# Editing a minibinder against a BTB/POZ and MATH domain protein

The target is BTB/POZ and MATH domain-containing protein 2-like, from Triticinae.

Target sequence: MATNSTSAASHAKCLPKTSSRCITPTFTSTHDFEITIYPLLEGIGVEKLVSSTVFTVGGFKWTISFFPDGVRHGSFGNASAFLNCLSPEKDVRGRFTLNLLGKSGAQVTKFDEIEYTFTAECIYRGYPQFVDRSRLRSVSLENNGSVTIRCVLTVIGEPYTEGKRAILPPPPLPILCESKKFVIRNLAAPLKKSKHAKIGLGGEVDAVLTDYLSGSA

Starting binder: MKKEKLASVKTPQSKVTLYRNLDTGKLFVVLTNTSPIPNPEKSKERILRKYAKELLEKYRKRQ

Co-folded model of the target and the binder:
Amino acid sequence: MATNSTSAASHAKCLPKTSSRCITPTFTSTHDFEITIYPLLEGIGVEKLVSSTVFTVGGFKWTISFFPDGVRHGSFGNASAFLNCLSPEKDVRGRFTLNLLGKSGAQVTKFDEIEYTFTAECIYRGYPQFVDRSRLRSVSLENNGSVTIRCVLTVIGEPYTEGKRAILPPPPLPILCESKKFVIRNLAAPLKKSKHAKIGLGGEVDAVLTDYLSGSA
Amino acid sequence: MKKEKLASVKTPQSKVTLYRNLDTGKLFVVLTNTSPIPNPEKSKERILRKYAKELLEKYRKRQ
Repeated sequence: MATNSTSAASHAKCLPKTSSRCITPTFTSTHDFEITIYPLLEGIGVEKLVSSTVFTVGGFKWTISFFPDGVRHGSFGNASAFLNCLSPEKDVRGRFTLNLLGKSGAQVTKFDEIEYTFTAECIYRGYPQFVDRSRLRSVSLENNGSVTIRCVLTVIGEPYTEGKRAILPPPPLPILCESKKFVIRNLAAPLKKSKHAKIGLGGEVDAVLTDYLSGSA
Repeated sequence: MKKEKLASVKTPQSKVTLYRNLDTGKLFVVLTNTSPIPNPEKSKERILRKYAKELLEKYRKRQ
């Protein structure tokens, strides 16, 4: 077709308006973690947890950890609950709530939304004092022994800029497309060059060692 | 193995310690989980890579 915009171009007194917009994609999902006979978990011990299955939001993997006797002694008679990011190849920004549901799915707790950046240094965020254990037992008894922890999670992805097209593809996931085998190449390379510390300092760092004392991966 | 502790750093979920292997004289780094919530392997690798560099610098400054 002709560029009959020539009429407009012939009148070219001012340039057409242009626009762009920055889009920050978000990915929201709900995961319900049901504990079918809660009283059977009472007394398993401080720092002992049960975990949800792994679920995916925003291209990242997540679990919910529930501590019936609290994550630590400082939980003061409370059960604890946390959201964990299991695949933080990079920092993951999210907004979430964890709430207890009881009879007929009624929400028993009313926590404000948490905004948090999950990092390799700390993969979890949540509530050491999630719910008083006596209340938790009471709620469970009214619901055939069952309680549910509902997570509503929004992952905030990387912003991107587009022109003014209204039709947007699904936002790109926060991608590191390389789910590669991590190798310690970078460390090895520098270590290869130095031979300097064979003296009193015990040599150079020649490897990075990982020692897992928890054993419960 | 016999080892000597040279430096350490804590993160919210872990302790990362630089040692010297007294049998070989070489340095190595160990990550210990200090939280009841387990560390996934990818997080441990990122922590070790980040803090091994920091610990080496900390050790060198003390000399």

All structures and binding effects described here are computed, not measured.

## Round 1: Tyr51Arg

Tyr51, in the binder's helix, rests against the target's Glu121. Tyr51Arg is predicted to destabilize the complex severely. The variant cannot be placed reliably on the target. Although arginine could pair with glutamate, its charge seems a poor substitute for the broad aromatic ring.

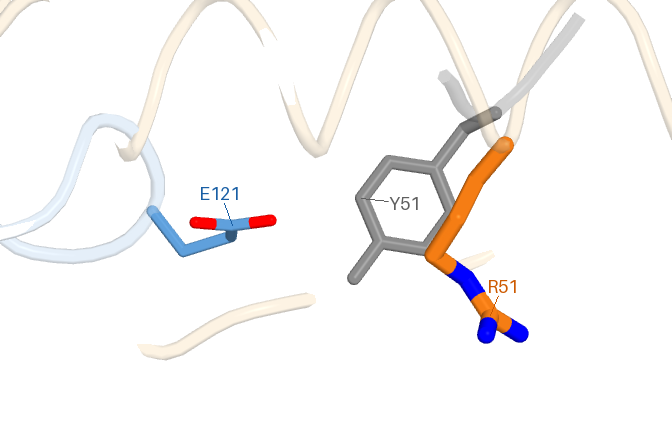
Tyr51Arg beside target Glu121, with the old side chain gray, the new one orange and target residues blue. The close-ups each come from a single predicted structure, whose polar contacts are dashed; the description keeps to bonds found in a majority of the models.

## Round 2: Pro36Arg

The binder's loop residue Pro36 lies against target Glu47 and Phe67. The calculation strongly disfavors Pro36Arg. No dependable binding arrangement emerges, perhaps because a long, flexible side chain replaces a ring that holds the loop in shape.

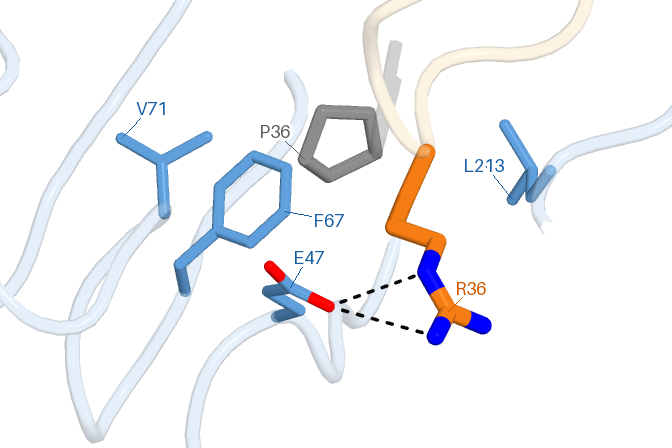
Pro36Arg with target Glu47, Phe67, Val71 and Leu213.

## Round 3: Pro36Thr

Pro36Thr puts a small polar residue at the same site beside target Glu47 and Phe67. This variant is predicted to bind worse. Threonine keeps Glu47 but loses Phe67, the binder shifts, and its Ser35 loses a hydrogen bond to target Tyr124. Small size alone apparently cannot replace proline's rigid, nonpolar ring.

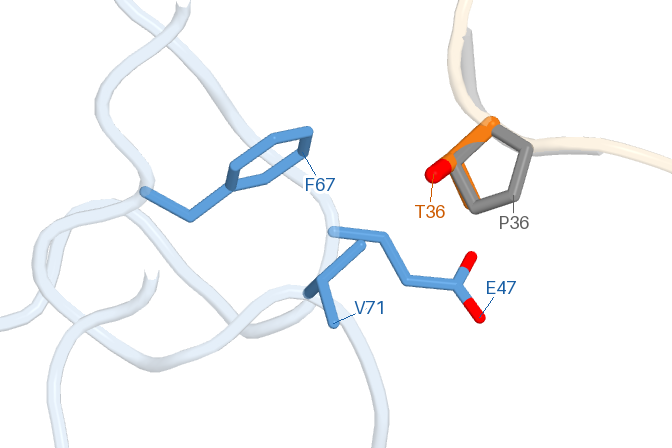
Pro36Thr with target Glu47, Phe67 and Val71.

## Round 4: Leu27Asp

Leu27, in the binder's third strand, only grazes target Val205, Asp206 and Ala207. Leu27Asp gives a predicted loss. The binder docks differently, leaving the aspartate loosely beside target residues 201 to 204. Aspartate is a poor strand former, and acidic Glu204 and Asp206 may also repel it.

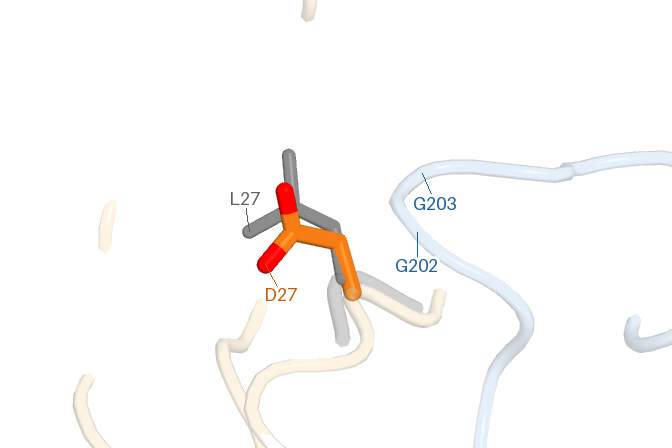
Leu27Asp with target Gly202 and Gly203.

## Round 5: Ile37Arg

Ile37, in the binder's loop, nestles among target Phe67, Phe82, Ile123 and Tyr124. Ile37Arg is predicted to be very harmful. The calculation finds no trustworthy placement, probably because this hydrophobic, largely aromatic patch cannot accommodate a long, charged side chain.

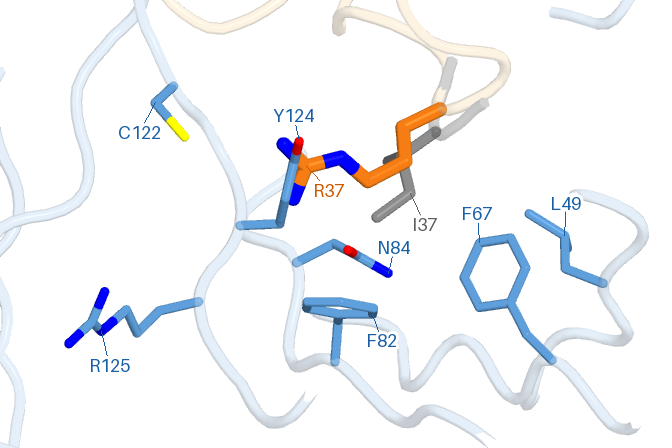
Ile37Arg amid target residues including Phe67, Phe82 and Tyr124.

## Round 6: Asn39Ile

The binder's Asn39, in the same loop, brushes target Ala120 and Ile123. Asn39Ile is predicted to stabilize the complex and is carried forward. Isoleucine makes no lasting contact with the target, so the benefit may be indirect, through the loop's shape. As the binder shifts, its Arg60 gains a salt bridge to target Glu204, while its Ser35 loses the hydrogen bond to Tyr124.

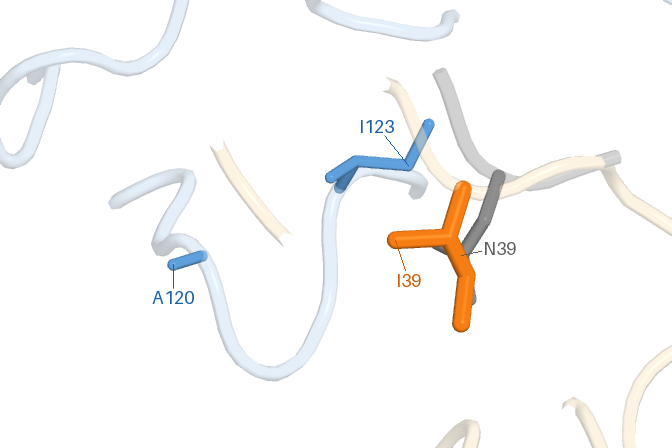
Asn39Ile with target Ala120 and Ile123.

## Round 7: Arg46Lys

From the binder's helix, Arg46 hydrogen-bonds to the backbone of target Pro88, touches Glu89 and Ala120, and forms a salt bridge with Asp91. Arg46Lys is predicted to bind worse than the best design so far. Lysine retains Ala120 and hydrogen-bonds to the Glu89 backbone, but loses Pro88 and Asp91, and new contacts elsewhere do not compensate. Arginine's longer reach and forked tip probably let it engage backbone and carboxylate together.

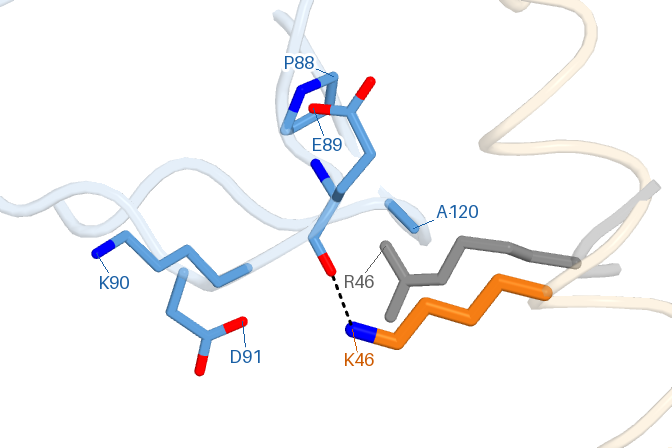
Arg46Lys with target Pro88, Glu89, Lys90, Asp91 and Ala120.

## Round 8: Arg60Lys

Near the end of the binder's helix, Arg60 lies against target Glu204 in a salt bridge. Arg60Lys is predicted to be harmless but brings no gain, so arginine stays. The binder shifts and lysine merely skims Ser216. The Glu204 bridge thus seems dispensable, making it an unlikely explanation for round 6.

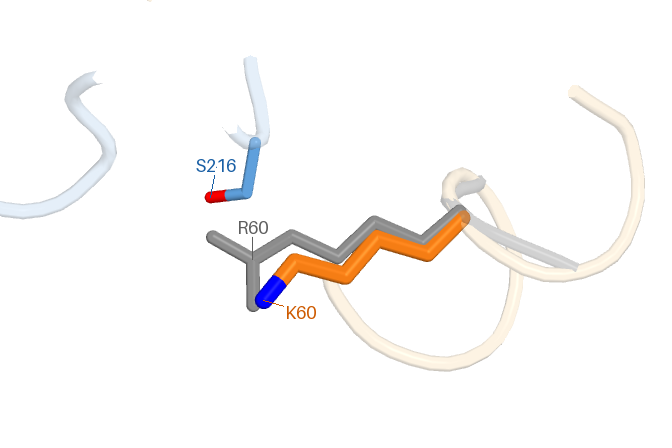
Arg60Lys with target Ser216.

## Round 9: Pro36Arg

Pro36Arg is now made alongside Ile39, in a design where binder Pro36 touches target Glu47, Phe67 and Val71. The result is a large predicted loss. In a shifted complex, arginine keeps Glu47 and Phe67 and even forms a salt bridge with Glu47, though it loses Val71. An attractive charge pair apparently cannot repay the loss of proline's shape and rigidity.

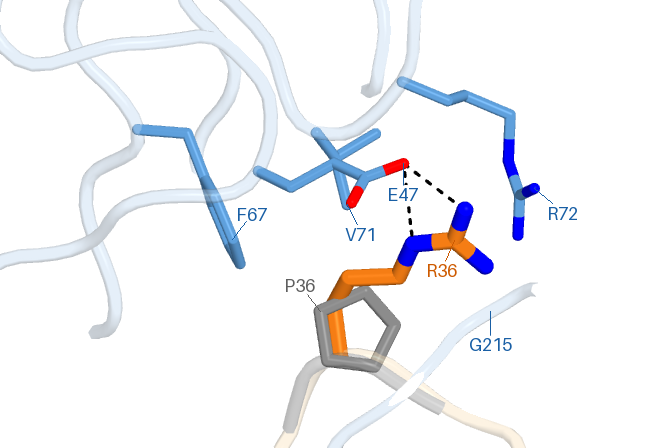
Pro36Arg with target residues including Glu47, Phe67 and Val71.

## Round 10: Ser43Ala

Ser43, early in the binder's helix, sits against target Ala120. The calculation favors Ser43Ala, which joins Asn39Ile in the best design so far. Alanine keeps the Ala120 contact, although binder Ile37 loses touch with target Ile123. A methyl group plausibly suits this nonpolar neighbor better than a hydroxyl does, and alanine is also the better helix former.

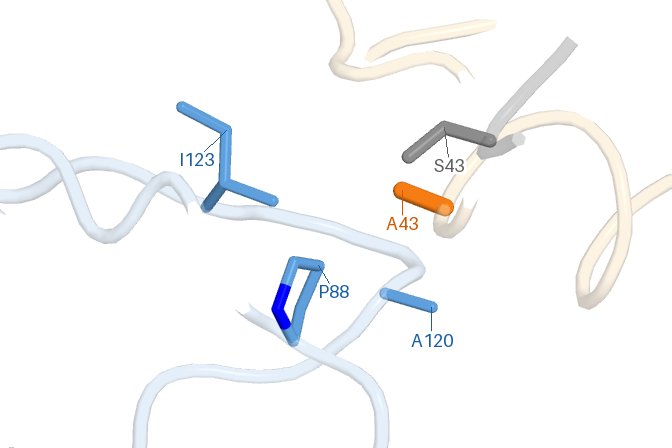
Ser43Ala with target Pro88, Ala120 and Ile123.

## Round 11: Phe28His

Phe28, in the binder's third strand, leans on target Asp206. Phe28His leaves predicted binding about the same and is not kept. Histidine only skirts Val205, Asp206 and Val208, and binder Ser35 loses contact with target Tyr124. The phenyl ring's contact appears to contribute little.

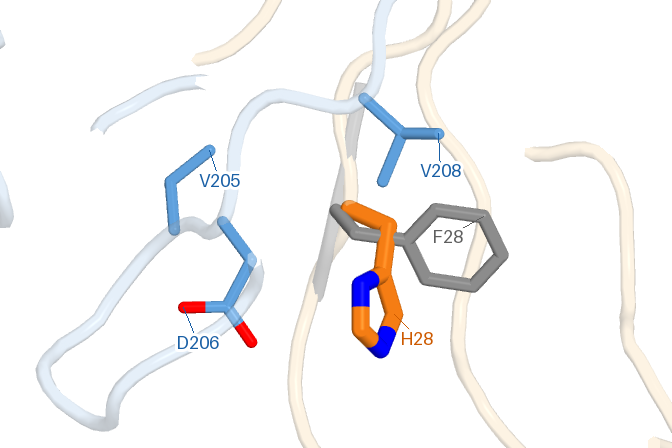
Phe28His with target Val205, Asp206 and Val208.

## Round 12: Thr11Leu

Thr11, in the binder's first strand, touches target Glu121. Thr11Leu is predicted to be helpful and is retained with Ile39 and Ala43. Leucine still touches Glu121, while the adjacent binder Pro12 no longer does. The larger side chain may cover the glutamate's aliphatic stem better, though the contacts alone do not explain the gain.

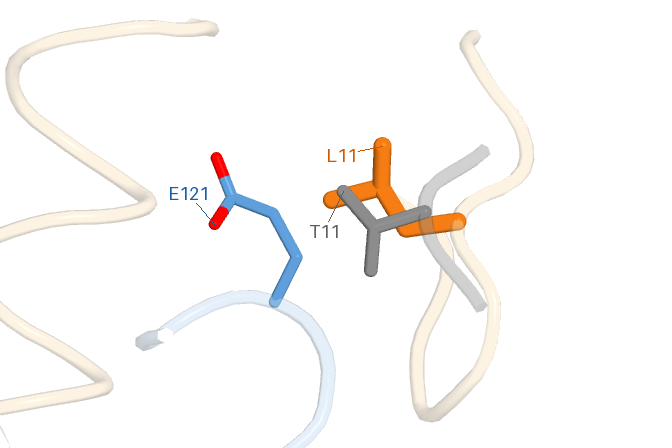
Thr11Leu with target Glu121.

## Round 13: Leu48Glu

Leu48, in the binder's helix, now has only glancing contact with target Ile199, Ala207 and Leu209. Leu48Glu is predicted to destabilize the complex. Glutamate finds no steady partner, the binder moves, and its Leu11 loses target Glu121. A charge may be unwelcome near these nonpolar residues, or leucine may support the binder's own fold.

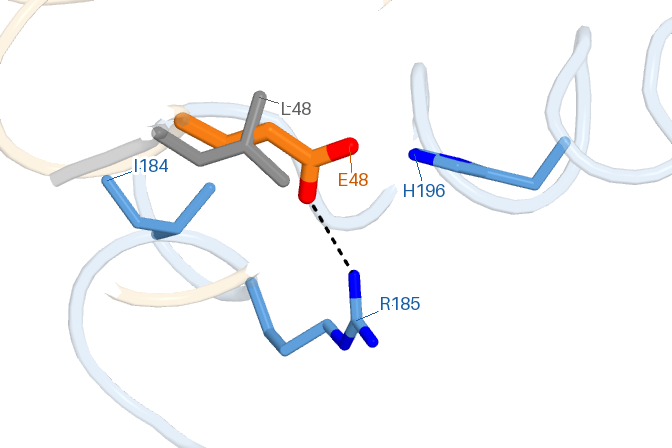
Leu48Glu with target Ile184, Arg185 and His196.

## Round 14: Arg60His

In the best design so far, the binder's Arg60 no longer holds any steady target contact. Arg60His is neutral in the calculation and is set aside. The binder shifts, and histidine likewise finds no lasting partner. As with lysine, this suggests that the helix end matters little to the interface.

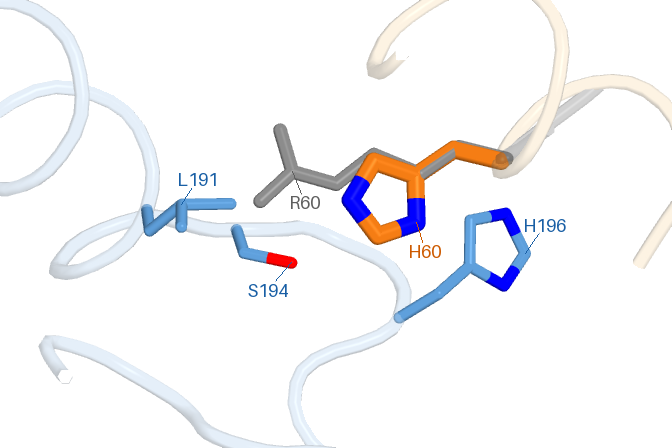
Arg60His with target Leu191, Ser194 and His196.

## Round 15: Ile37Leu

The binder's Ile37 currently contacts target Phe67, Phe82 and Tyr124. Its isomer, introduced by Ile37Leu, is predicted to bind worse. Leucine keeps Phe67 and Tyr124 but loses Phe82. The penalty is milder than with arginine, suggesting that the patch needs hydrophobicity and also prefers isoleucine's branching close to the backbone.

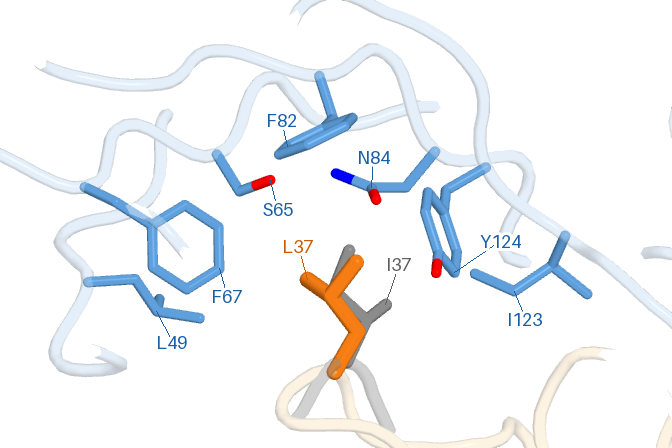
Ile37Leu amid target residues including Phe67, Phe82 and Tyr124.

## Round 16: Lys26His

Lys26, in the binder's third strand, began with a salt bridge to target Asp206 but now only brushes it. Lys26His makes no appreciable predicted difference and is not adopted. The binder shifts and histidine has no persistent target contact, so there was probably little left to lose.

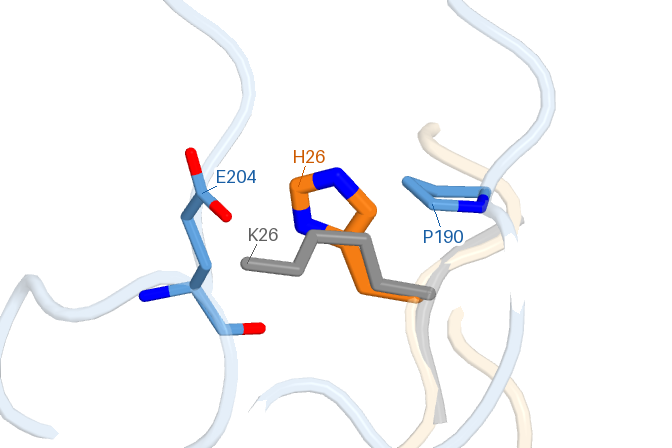
Lys26His with target Pro190 and Glu204.

## The resulting design

The best design overall is Thr11Leu/Asn39Ile/Ser43Ala. It is predicted to bind far better than the starting binder, with a confidently modelled interface.

Final binder: MKKEKLASVKLPQSKVTLYRNLDTGKLFVVLTNTSPIPIPEKAKERILRKYAKELLEKYRKRQ

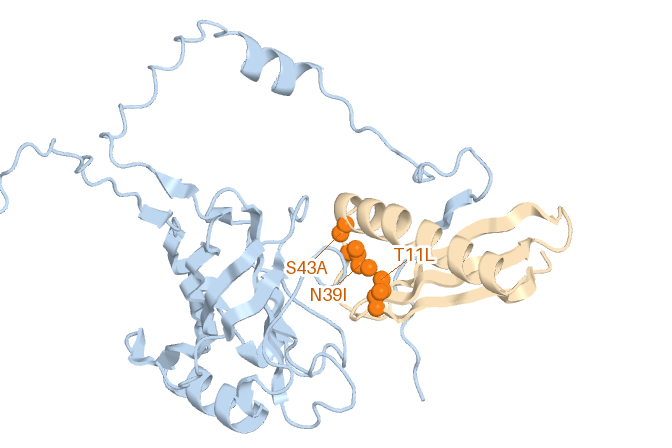
The final complex, with the target pale blue, the binder pale orange and the changed side chains as orange spheres.

## What the target wants

The predictions favor a precisely shaped, nonpolar binder loop. Pro36 lies against target Glu47, Phe67, Val71 and Tyr212, while Ile37 fits among Phe67, Phe82 and Tyr124. Isoleucine is preferred to asparagine at binder position 39, probably for indirect reasons.

Along the binder's helix, the calculation prefers small, nonpolar Ala43 against target Ala120, and Arg46 reaching the Pro88 backbone and Asp91. Target Glu121 is another focus. It meets the binder's hydrophobic Leu11 and aromatic Tyr51, which also hydrogen-bonds to it, along with the Gln13 backbone and the charge of Lys50, although these last two were never varied.

The edits to avoid, according to the predictions, are arginine at binder positions 36, 37 or 51 and acidic residues at 27 or 48. Even the modest changes Pro36Thr, Ile37Leu and Arg46Lys are disfavored, whereas positions 26, 28 and 60 tolerate the replacements tried. At the center of this interface, the predictions favor side-chain shape and fit over added charge.